The target is the bacterial large ribosomal subunit protein bL17.

Target sequence: MRHKKLSRRFSRTSSHRQAMMRNLAISLIEHEIIKTTVEKGKELRRFLEPLITKSKNDTLHSRRTVLSKLNSNSAVSKLFGDIGPRFSETNGGYLRVIKAGFREGDKADICYIELTNRPDPEQLDSSDSEVVAEESN

Starting antibody Fv, numbered sequentially along each chain: VH: EVQLQESGPGLVKPSETLSLTCTVSGFSIGDHFYSWVRQPPGKGLEWLGVMIGAIDTNYNSVFKSRLTISKDNSKNQVSLKLSSVTAADTAVYYCARLWISQPKKMYWGQGTLVTVSS VL: DIVLTQSPDSLAVSLGERATINCRASESLDDTGDYDLHWFQQKPGQPPKLLIYRNSERASGIPDRFSGSGSRTDFTLTISSLQAEDVAVYYCHQRVDSRFTFGGGTKVEIK

In silico complex, binder last:
Amino acid sequence: MRHKKLSRRFSRTSSHRQAMMRNLAISLIEHEIIKTTVEKGKELRRFLEPLITKSKNDTLHSRRTVLSKLNSNSAVSKLFGDIGPRFSETNGGYLRVIKAGFREGDKADICYIELTNRPDPEQLDSSDSEVVAEESN
Amino acid sequence: EVQLQESGPGLVKPSETLSLTCTVSGFSIGDHFYSWVRQPPGKGLEWLGVMIGAIDTNYNSVFKSRLTISKDNSKNQVSLKLSSVTAADTAVYYCARLWISQPKKMYWGQGTLVTVSS
Amino acid sequence: DIVLTQSPDSLAVSLGERATINCRASESLDDTGDYDLHWFQQKPGQPPKLLIYRNSERASGIPDRFSGSGSRTDFTLTISSLQAEDVAVYYCHQRVDSRFTFGGGTKVEIK
Repeated sequence: MRHKKLSRRFSRTSSHRQAMMRNLAISLIEHEIIKTTVEKGKELRRFLEPLITKSKNDTLHSRRTVLSKLNSNSAVSKLFGDIGPRFSETNGGYLRVIKAGFREGDKADICYIELTNRPDPEQLDSSDSEVVAEESN
Repeated sequence: EVQLQESGPGLVKPSETLSLTCTVSGFSIGDHFYSWVRQPPGKGLEWLGVMIGAIDTNYNSVFKSRLTISKDNSKNQVSLKLSSVTAADTAVYYCARLWISQPKKMYWGQGTLVTVSS
Repeated sequence: DIVLTQSPDSLAVSLGERATINCRASESLDDTGDYDLHWFQQKPGQPPKLLIYRNSERASGIPDRFSGSGSRTDFTLTISSLQAEDVAVYYCHQRVDSRFTFGGGTKVEIK
């Protein structure tokens, strides 16, 4: 008589993947380089590059659209106030995936993913450039 | 105004440890890729390893068993140690910030010659 | 590690003529959709200088006689009209693998 719980588990699995991608995007916006799997790095690039494009045109509508995707006021603020303007003269190519071998345990290919335009260290809060999230299985 | 300055002994005896320091001025090392690259006399460039801010350190597999790259944020320094040296390790050693996506912010040190000799 | 093999080892070209330098990678360099293959120029007693980044993009201040092309495993640096100041050793360099390797170098001389 408890079949509805199983249906909600499948929905939660999809929600967990969406939340993971959102959290990776927030982490990349905050730190500008992170370590993840190649698959997640490619997916993150597909997810985040359109948002970087939107951030180049700072309007209330654009901010609301990106906020609905990221659900983080601090990430939206940095994206529109700092990251977007850095790429004003660039069409695409905002993120680079750099392969780093693979993890022995699950054989997942590892990469770094970074913004292709990052400011000099003295212009950053230097602690924010460190990789924050390492994927756990 | 960014400068990378290699320092260390110019002469190292066989079987000992080569130890070099790269002092970075103008910027914090915590944010960028810092590489050690060497060039034996009359030969090509050999990449040794990279420090990726405070995140990670990766080494050329040929040297991995003998090589340690480390940093000291308080001194704004990146260091290189290569153990068990032989005459084949005689080279000019460079530290470099190789941030390819921002070519205007790439910097090389001037290099320092290290000779391995009895 | 990704091995980069350059050819030729040395090249003699007359002033004003075309010089062509090849770099072959042991693995495809475009697996992630990015070309992270770069070209450096090195003159005697100097550190290397970036010429071409991401396969085909000229670095700031680099004359348009320098061009890069290729894909996957095969890449080419071309100097369309060799000048006296272009006498140097040229290296390809990859950053697709985090163990950033260099090619063996190609020495370019005036014939």

Every structure and outcome here comes from a structure prediction model, and nothing has been measured in the lab.

The first variant carries heavy-chain p.Asp31Arg/p.Trp99Phe/p.Gln102Tyr, and it ranks worse than the starting design. Originally, all three residues meet target Arg118: Asp31 through a backbone hydrogen bond, Trp99 by packing, and Gln102 through both packing and hydrogen bonding, which extend to target Asn117. The model cannot place the variant reliably, so there are no new contacts to interpret. The starting design remains the parent, the design on which the next variant is built.

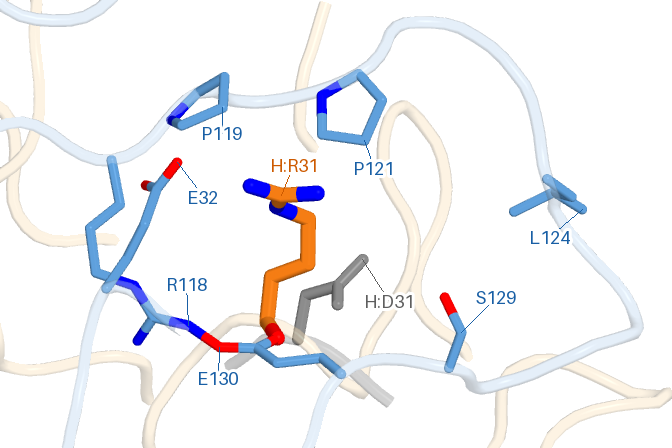
Heavy-chain p.Asp31Arg near target Arg118, Pro121 and Glu130, with the old side chain in gray, the new one in orange and target residues in blue. Here and below, any dashes link polar atoms that lie close in one sampled model; the text follows the consensus of the predictions, so the two can differ.

Heavy-chain p.Asp31Arg/p.Trp99Phe with light-chain p.Asp36Glu/p.Arg95Tyr ranks better and becomes the parent. In a shifted pose, heavy-chain Arg31 keeps the backbone bond to target Arg118, packs against and hydrogen-bonds to target His31 and Ile33, and forms a salt bridge with target Glu130. Heavy-chain Phe99 rests on target Glu114 as well as Arg118.

Light-chain Glu36 preserves a salt bridge to target Arg96, while Tyr95 lies against target Ile98, a hydrophobic side chain that the arginine only grazed. No single mutation can take the credit. The comparison casts suspicion on heavy-chain Tyr102 in the first variant, although the light chains differ too.

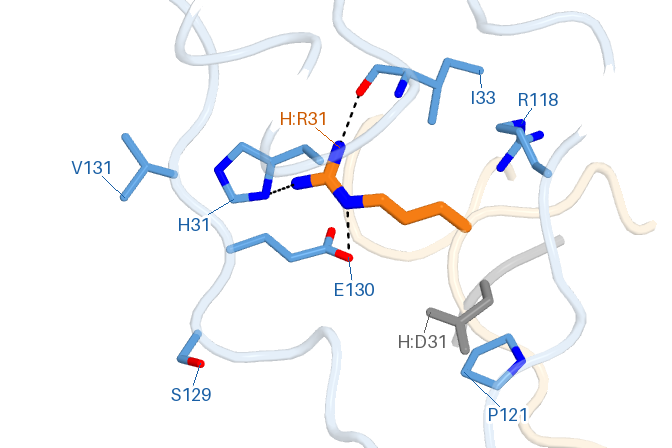
Heavy-chain p.Asp31Arg with target His31, Ile33, Arg118 and Glu130.

With heavy-chain p.Ser28Arg/p.Ala54Gly, the design is more likely to bind, by the model, and both mutations are kept. Ser28 touched target Pro121 and Gln123, with a backbone hydrogen bond to the proline; Arg28 lies against target Glu122 instead. Gly54 gives up the alanine's packing on target Glu130. A positive charge plausibly suits this acidic stretch, but Arg28 shows no salt bridge, and the contacts do not clearly explain the gain.

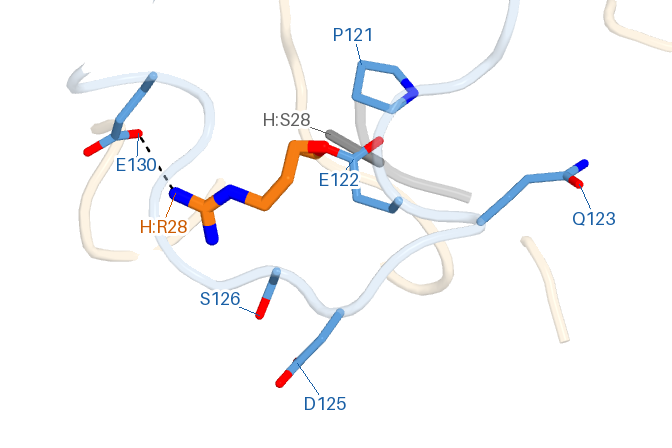
Heavy-chain p.Ser28Arg beside target Pro121, Glu122 and Gln123.

Heavy-chain p.Phe27Tyr/p.Arg31Trp ranks far worse than the parent. Tyr27 sits against target Asp120 just as the phenylalanine did. Trp31 keeps the backbone bond to target Arg118, but leaves target His31 and Ile33 for Pro119, Pro121 and Val131. Losing the arginine's contacts, including its hydrogen bond to the Ile33 backbone, is the likelier cause, though this pair does not isolate it.

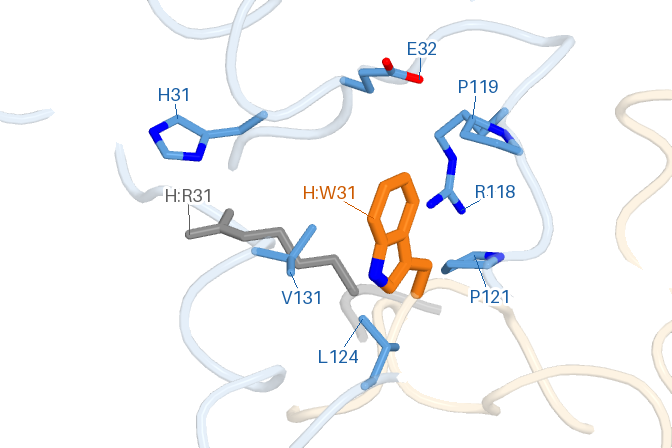
Heavy-chain p.Arg31Trp among target His31, Arg118, Pro119, Pro121 and Val131.

Heavy-chain p.Gly26Tyr leaves the ranking about where it was. The glycine has no lasting contact with the target, and the tyrosine only brushes target Gln123. This position seems too peripheral for an added ring to help, and the parent keeps Gly26.

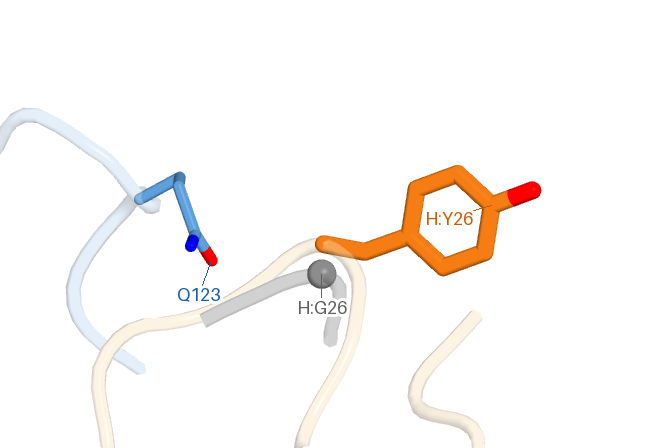
Heavy-chain p.Gly26Tyr and target Gln123.

Heavy-chain p.Arg31Gln makes the design much less likely to bind, by the model. Glutamine still packs on target Ile33 and touches Val131, but the contact with target His31 and the hydrogen bonds to target Ile33 and Arg118 disappear. This single mutation shows that Arg31 matters. Since neither a large aromatic nor a neutral polar residue has replaced it successfully, the site probably needs arginine's combination of reach, charge and hydrogen-bond donors.

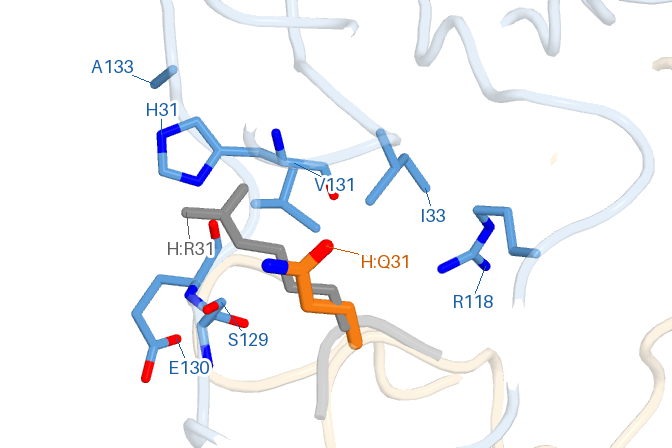
Heavy-chain p.Arg31Gln with target His31, Ile33, Arg118 and Val131.

The variant with heavy-chain p.Ile55Gly ranks worse. Ile55 nestles against target Ile33, Tyr112 and Lys35, whereas glycine, with no side chain, makes no stable contact. Light-chain Asp31 picks up a salt bridge to target Lys42, but that apparently cannot make up for uncovering a largely hydrophobic patch.

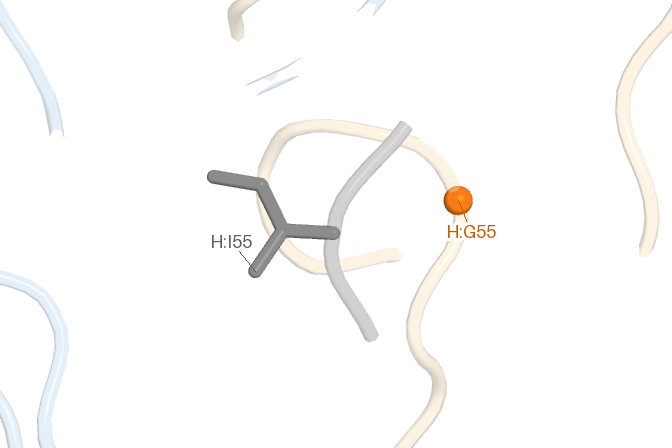
Heavy-chain p.Ile55Gly, with the old binder laid onto the new pose and no target residue near enough to draw.

Combining heavy-chain p.Asp56Ser/p.Ser101Ile with light-chain p.Asp97Trp/p.Ser98Arg gives a far worse ranking. In the parent, heavy-chain Asp56 pairs with target Lys35 and hydrogen-bonds to target Tyr112, and heavy-chain Ser101 bonds to the backbone of target Thr116. Light-chain Ser98 bonds to the backbone of target Lys99, which light-chain Asp97 only skims. The variant removes polar anchors and adds bulk at once, and without a trustworthy pose the blame cannot be divided.

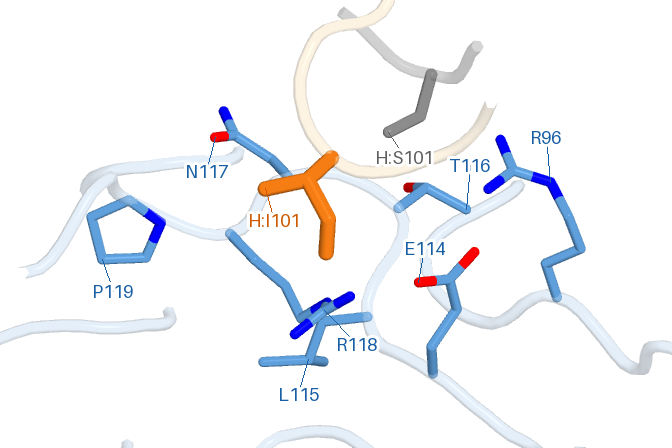
Heavy-chain p.Ser101Ile near target Arg96, Glu114 and Thr116, with the variant laid onto the parent's pose.

Heavy-chain p.Asp56Glu with light-chain p.Tyr95Thr ranks about level with the parent and is not carried forward. Glu56 retains the salt bridge to target Lys35 and the hydrogen bond to target Tyr112, suggesting that either acidic side chain can do the job. Thr95 loses most of the tyrosine's packing on target Arg96 and Ile98, along with its hydrogen bond to target Glu114. Those contacts may be dispensable here, or their loss may be offset elsewhere.

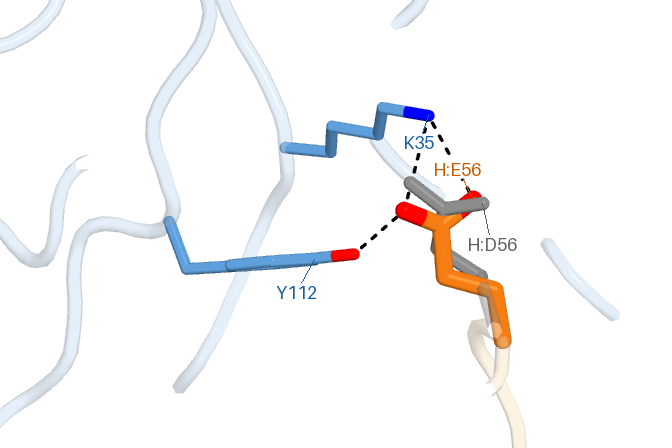
Heavy-chain p.Asp56Glu facing target Lys35 and Tyr112.

With heavy-chain p.Arg97Met, the model finds binding far less likely. Arg97 forms a salt bridge with target Asp120; methionine is long but uncharged, and merely grazes target Pro121. Heavy-chain Phe27 also comes away from target Asp120, and heavy-chain His32 from target Arg118 and Pro119. The salt bridge therefore seems to hold this target loop against the neighboring antibody residues.

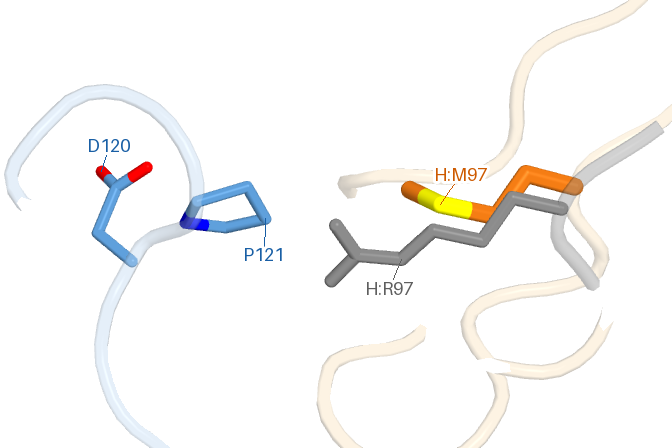
Heavy-chain p.Arg97Met beside target Asp120 and Pro121.

Heavy-chain p.Ile52Tyr ranks far worse. The isoleucine packs on target Tyr112, and the tyrosine keeps that contact while also reaching target Ile33. Meanwhile, heavy-chain His32 trades its contacts with target Arg118 and Pro119 for a hydrogen bond to Asp120. The larger ring may crowd the interface, although the contacts alone do not account for so large a drop.

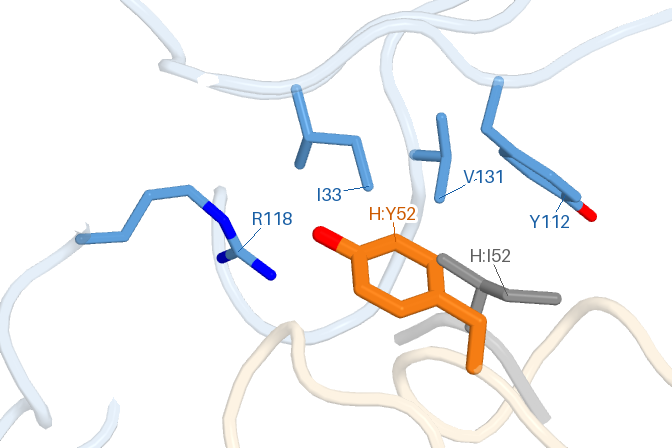
Heavy-chain p.Ile52Tyr with target Ile33, Tyr112 and Arg118.

Heavy-chain p.Lys104Gln with light-chain p.Thr32Asp/p.Ser98Gly is more likely to bind, by the model, and takes over as the parent. Locally, the mutations mostly remove contacts. Heavy-chain position 104 has no stable target contact before or after, light-chain Asp32 loses the threonine's hold on target Arg45 and Val97, and light-chain Gly98 gives up the serine's hydrogen bonds to target Lys99.

The pose shifts, however, so that heavy-chain Ile100 packs on target Ile98 and heavy-chain Ser101 hydrogen-bonds to target Glu114 instead of Thr116. The gain may come from this reseating of CDR-H3, but which mutation drives it is unknown.

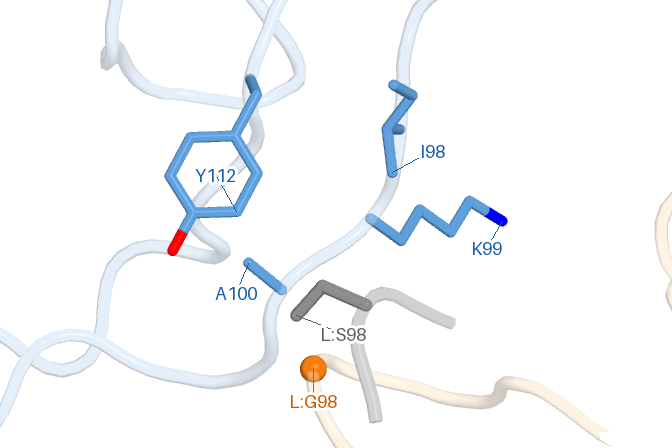
Light-chain p.Ser98Gly near target Ile98, Lys99, Ala100 and Tyr112.

Heavy-chain p.Phe27Asp/p.Ile55Tyr/p.Arg97Lys together with light-chain p.Gly98Asp ranks far worse. The pose moves, and heavy-chain Asp27 puts a negative charge beside target Asp120, where the phenylalanine used to pack. Heavy-chain Lys97, though positive, fails to keep that aspartate's salt bridge. Heavy-chain Tyr55 loses most of the isoleucine's packing on target Ile33, Lys35 and Tyr112, while light-chain Asp98 settles against target Ala100. The losses at heavy-chain 55 and 97 echo the earlier single mutations, but their shares cannot be separated.

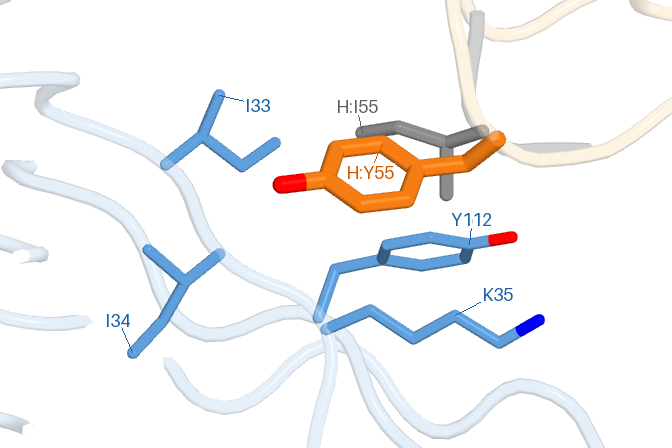
Heavy-chain p.Ile55Tyr with target Ile33, Lys35 and Tyr112, the old binder laid onto the new pose.

Heavy-chain p.Gly30Ser/p.Phe33Arg/p.Gly54Asp/p.Ser101Asn is much less likely to bind, by the model. Neither glycine has a lasting target contact in the parent, but Phe33 covers target Ile33 and Tyr112, and Ser101 hydrogen-bonds to target Glu114. A charge on that hydrophobic patch, or a larger residue in the serine's place, could be disruptive. Both ideas remain guesses, because the model finds no dependable arrangement for this complex.

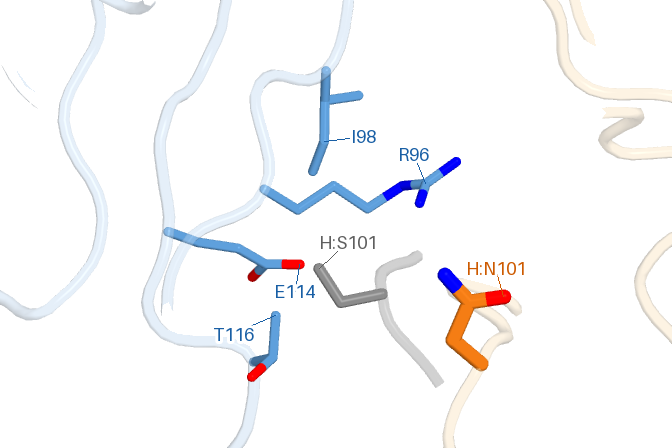
Heavy-chain p.Ser101Asn near target Arg96, Ile98, Glu114 and Thr116, with the variant laid onto the parent's pose.

For heavy-chain p.Ile52Val/p.Gly54Glu/p.Gln102Arg with light-chain p.Tyr95Thr, the ranking is far worse. Heavy-chain Val52 still packs on target Tyr112, and Glu54, like the glycine, finds no steady partner. Heavy-chain Arg102 hydrogen-bonds to target Asn117, whereas the glutamine lay on Thr116. Light-chain Thr95 largely lets go of target Ile98 and Lys99.

As the pose shifts, heavy-chain Ile100 leaves target Ile98 and Ser101 loses its bonds to target Glu114. These contacts arrived with the current parent, so their loss may outweigh the new light-chain salt bridges to target Arg45.

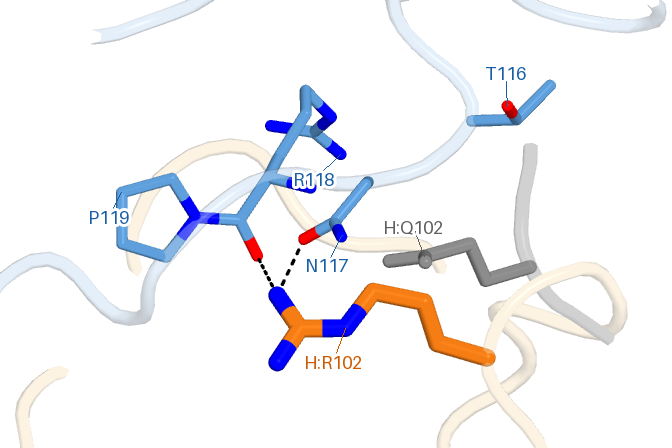
Heavy-chain p.Gln102Arg with target Thr116, Asn117 and Arg118, the old binder laid onto the new pose.

Heavy-chain p.Ile100Pro ranks better and is kept. Proline packs on target Ile98 as the isoleucine did. Farther away, heavy-chain Arg28 gains packing on target Glu122 and Gln123, and heavy-chain His32 hydrogen-bonds to target Asp120. Because the local contact is unchanged, a plausible explanation is that proline's ring restricts the CDR-H3 backbone to a shape that fits.

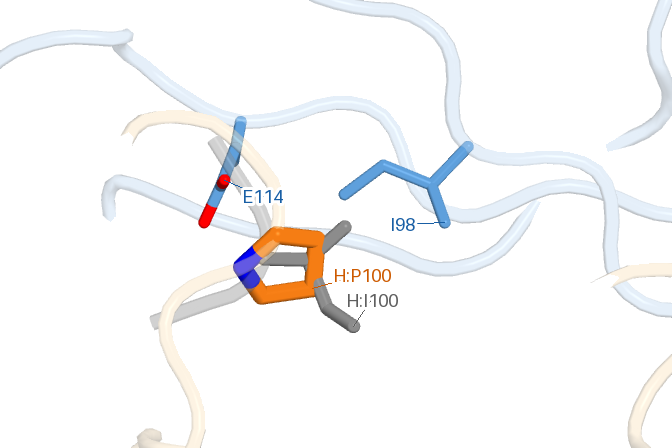
Heavy-chain p.Ile100Pro next to target Ile98 and Glu114.

That variant is the best overall, ranking far better than the start with a confidently predicted interface. It carries heavy-chain p.Ser28Arg/p.Asp31Arg/p.Ala54Gly/p.Trp99Phe/p.Ile100Pro/p.Lys104Gln and light-chain p.Thr32Asp/p.Asp36Glu/p.Arg95Tyr/p.Ser98Gly.

Final sequence: VH: EVQLQESGPGLVKPSETLSLTCTVSGFRIGRHFYSWVRQPPGKGLEWLGVMIGGIDTNYNSVFKSRLTISKDNSKNQVSLKLSSVTAADTAVYYCARLFPSQPQKMYWGQGTLVTVSS VL: DIVLTQSPDSLAVSLGERATINCRASESLDDDGDYELHWFQQKPGQPPKLLIYRNSERASGIPDRFSGSGSRTDFTLTISSLQAEDVAVYYCHQYVDGRFTFGGGTKVEIK

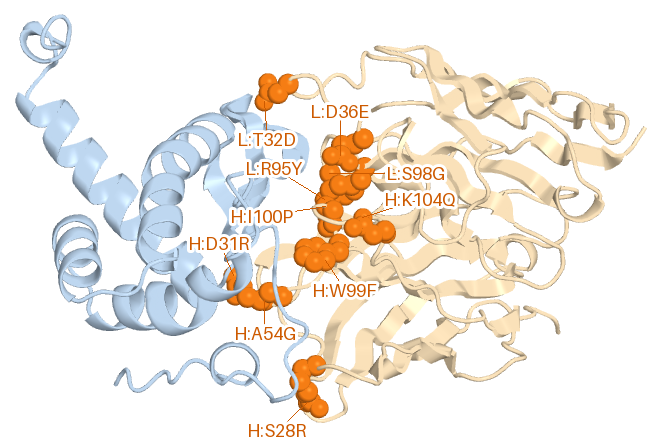
The final complex, with the target in pale blue, the binder in pale orange and side chains that differ from the start as orange spheres.

Against bL17, the predictions most clearly favor two heavy-chain arginines: Arg31 reaching target His31 and Ile33, and Arg97 pairing with target Asp120. They also favor hydrophobic cover over target Ile33 and Tyr112, supplied by heavy-chain Phe33, Ile52 and Ile55, with an acidic residue at heavy-chain 56 for target Lys35.

In CDR-H3, the model prefers proline at 100 against target Ile98. Phe99 on target Arg118 and the small, polar Ser101 on target Glu114 accompany it, though neither is tested alone. The same caveat applies to the acidic light-chain residues that meet the target's basic side: Asp31 with Lys99, Asp32 with Lys42, and Asp34 and Glu36 with Arg96.

The predictions argue against replacing either key arginine with a neutral residue, stripping the side chain from heavy-chain 55, or putting a bulky ring at heavy-chain 52. With less certainty, they discourage a negative charge beside target Asp120 and larger residues at heavy-chain 101 and 102. Throughout, an added contact is a poor guide unless these central interactions survive.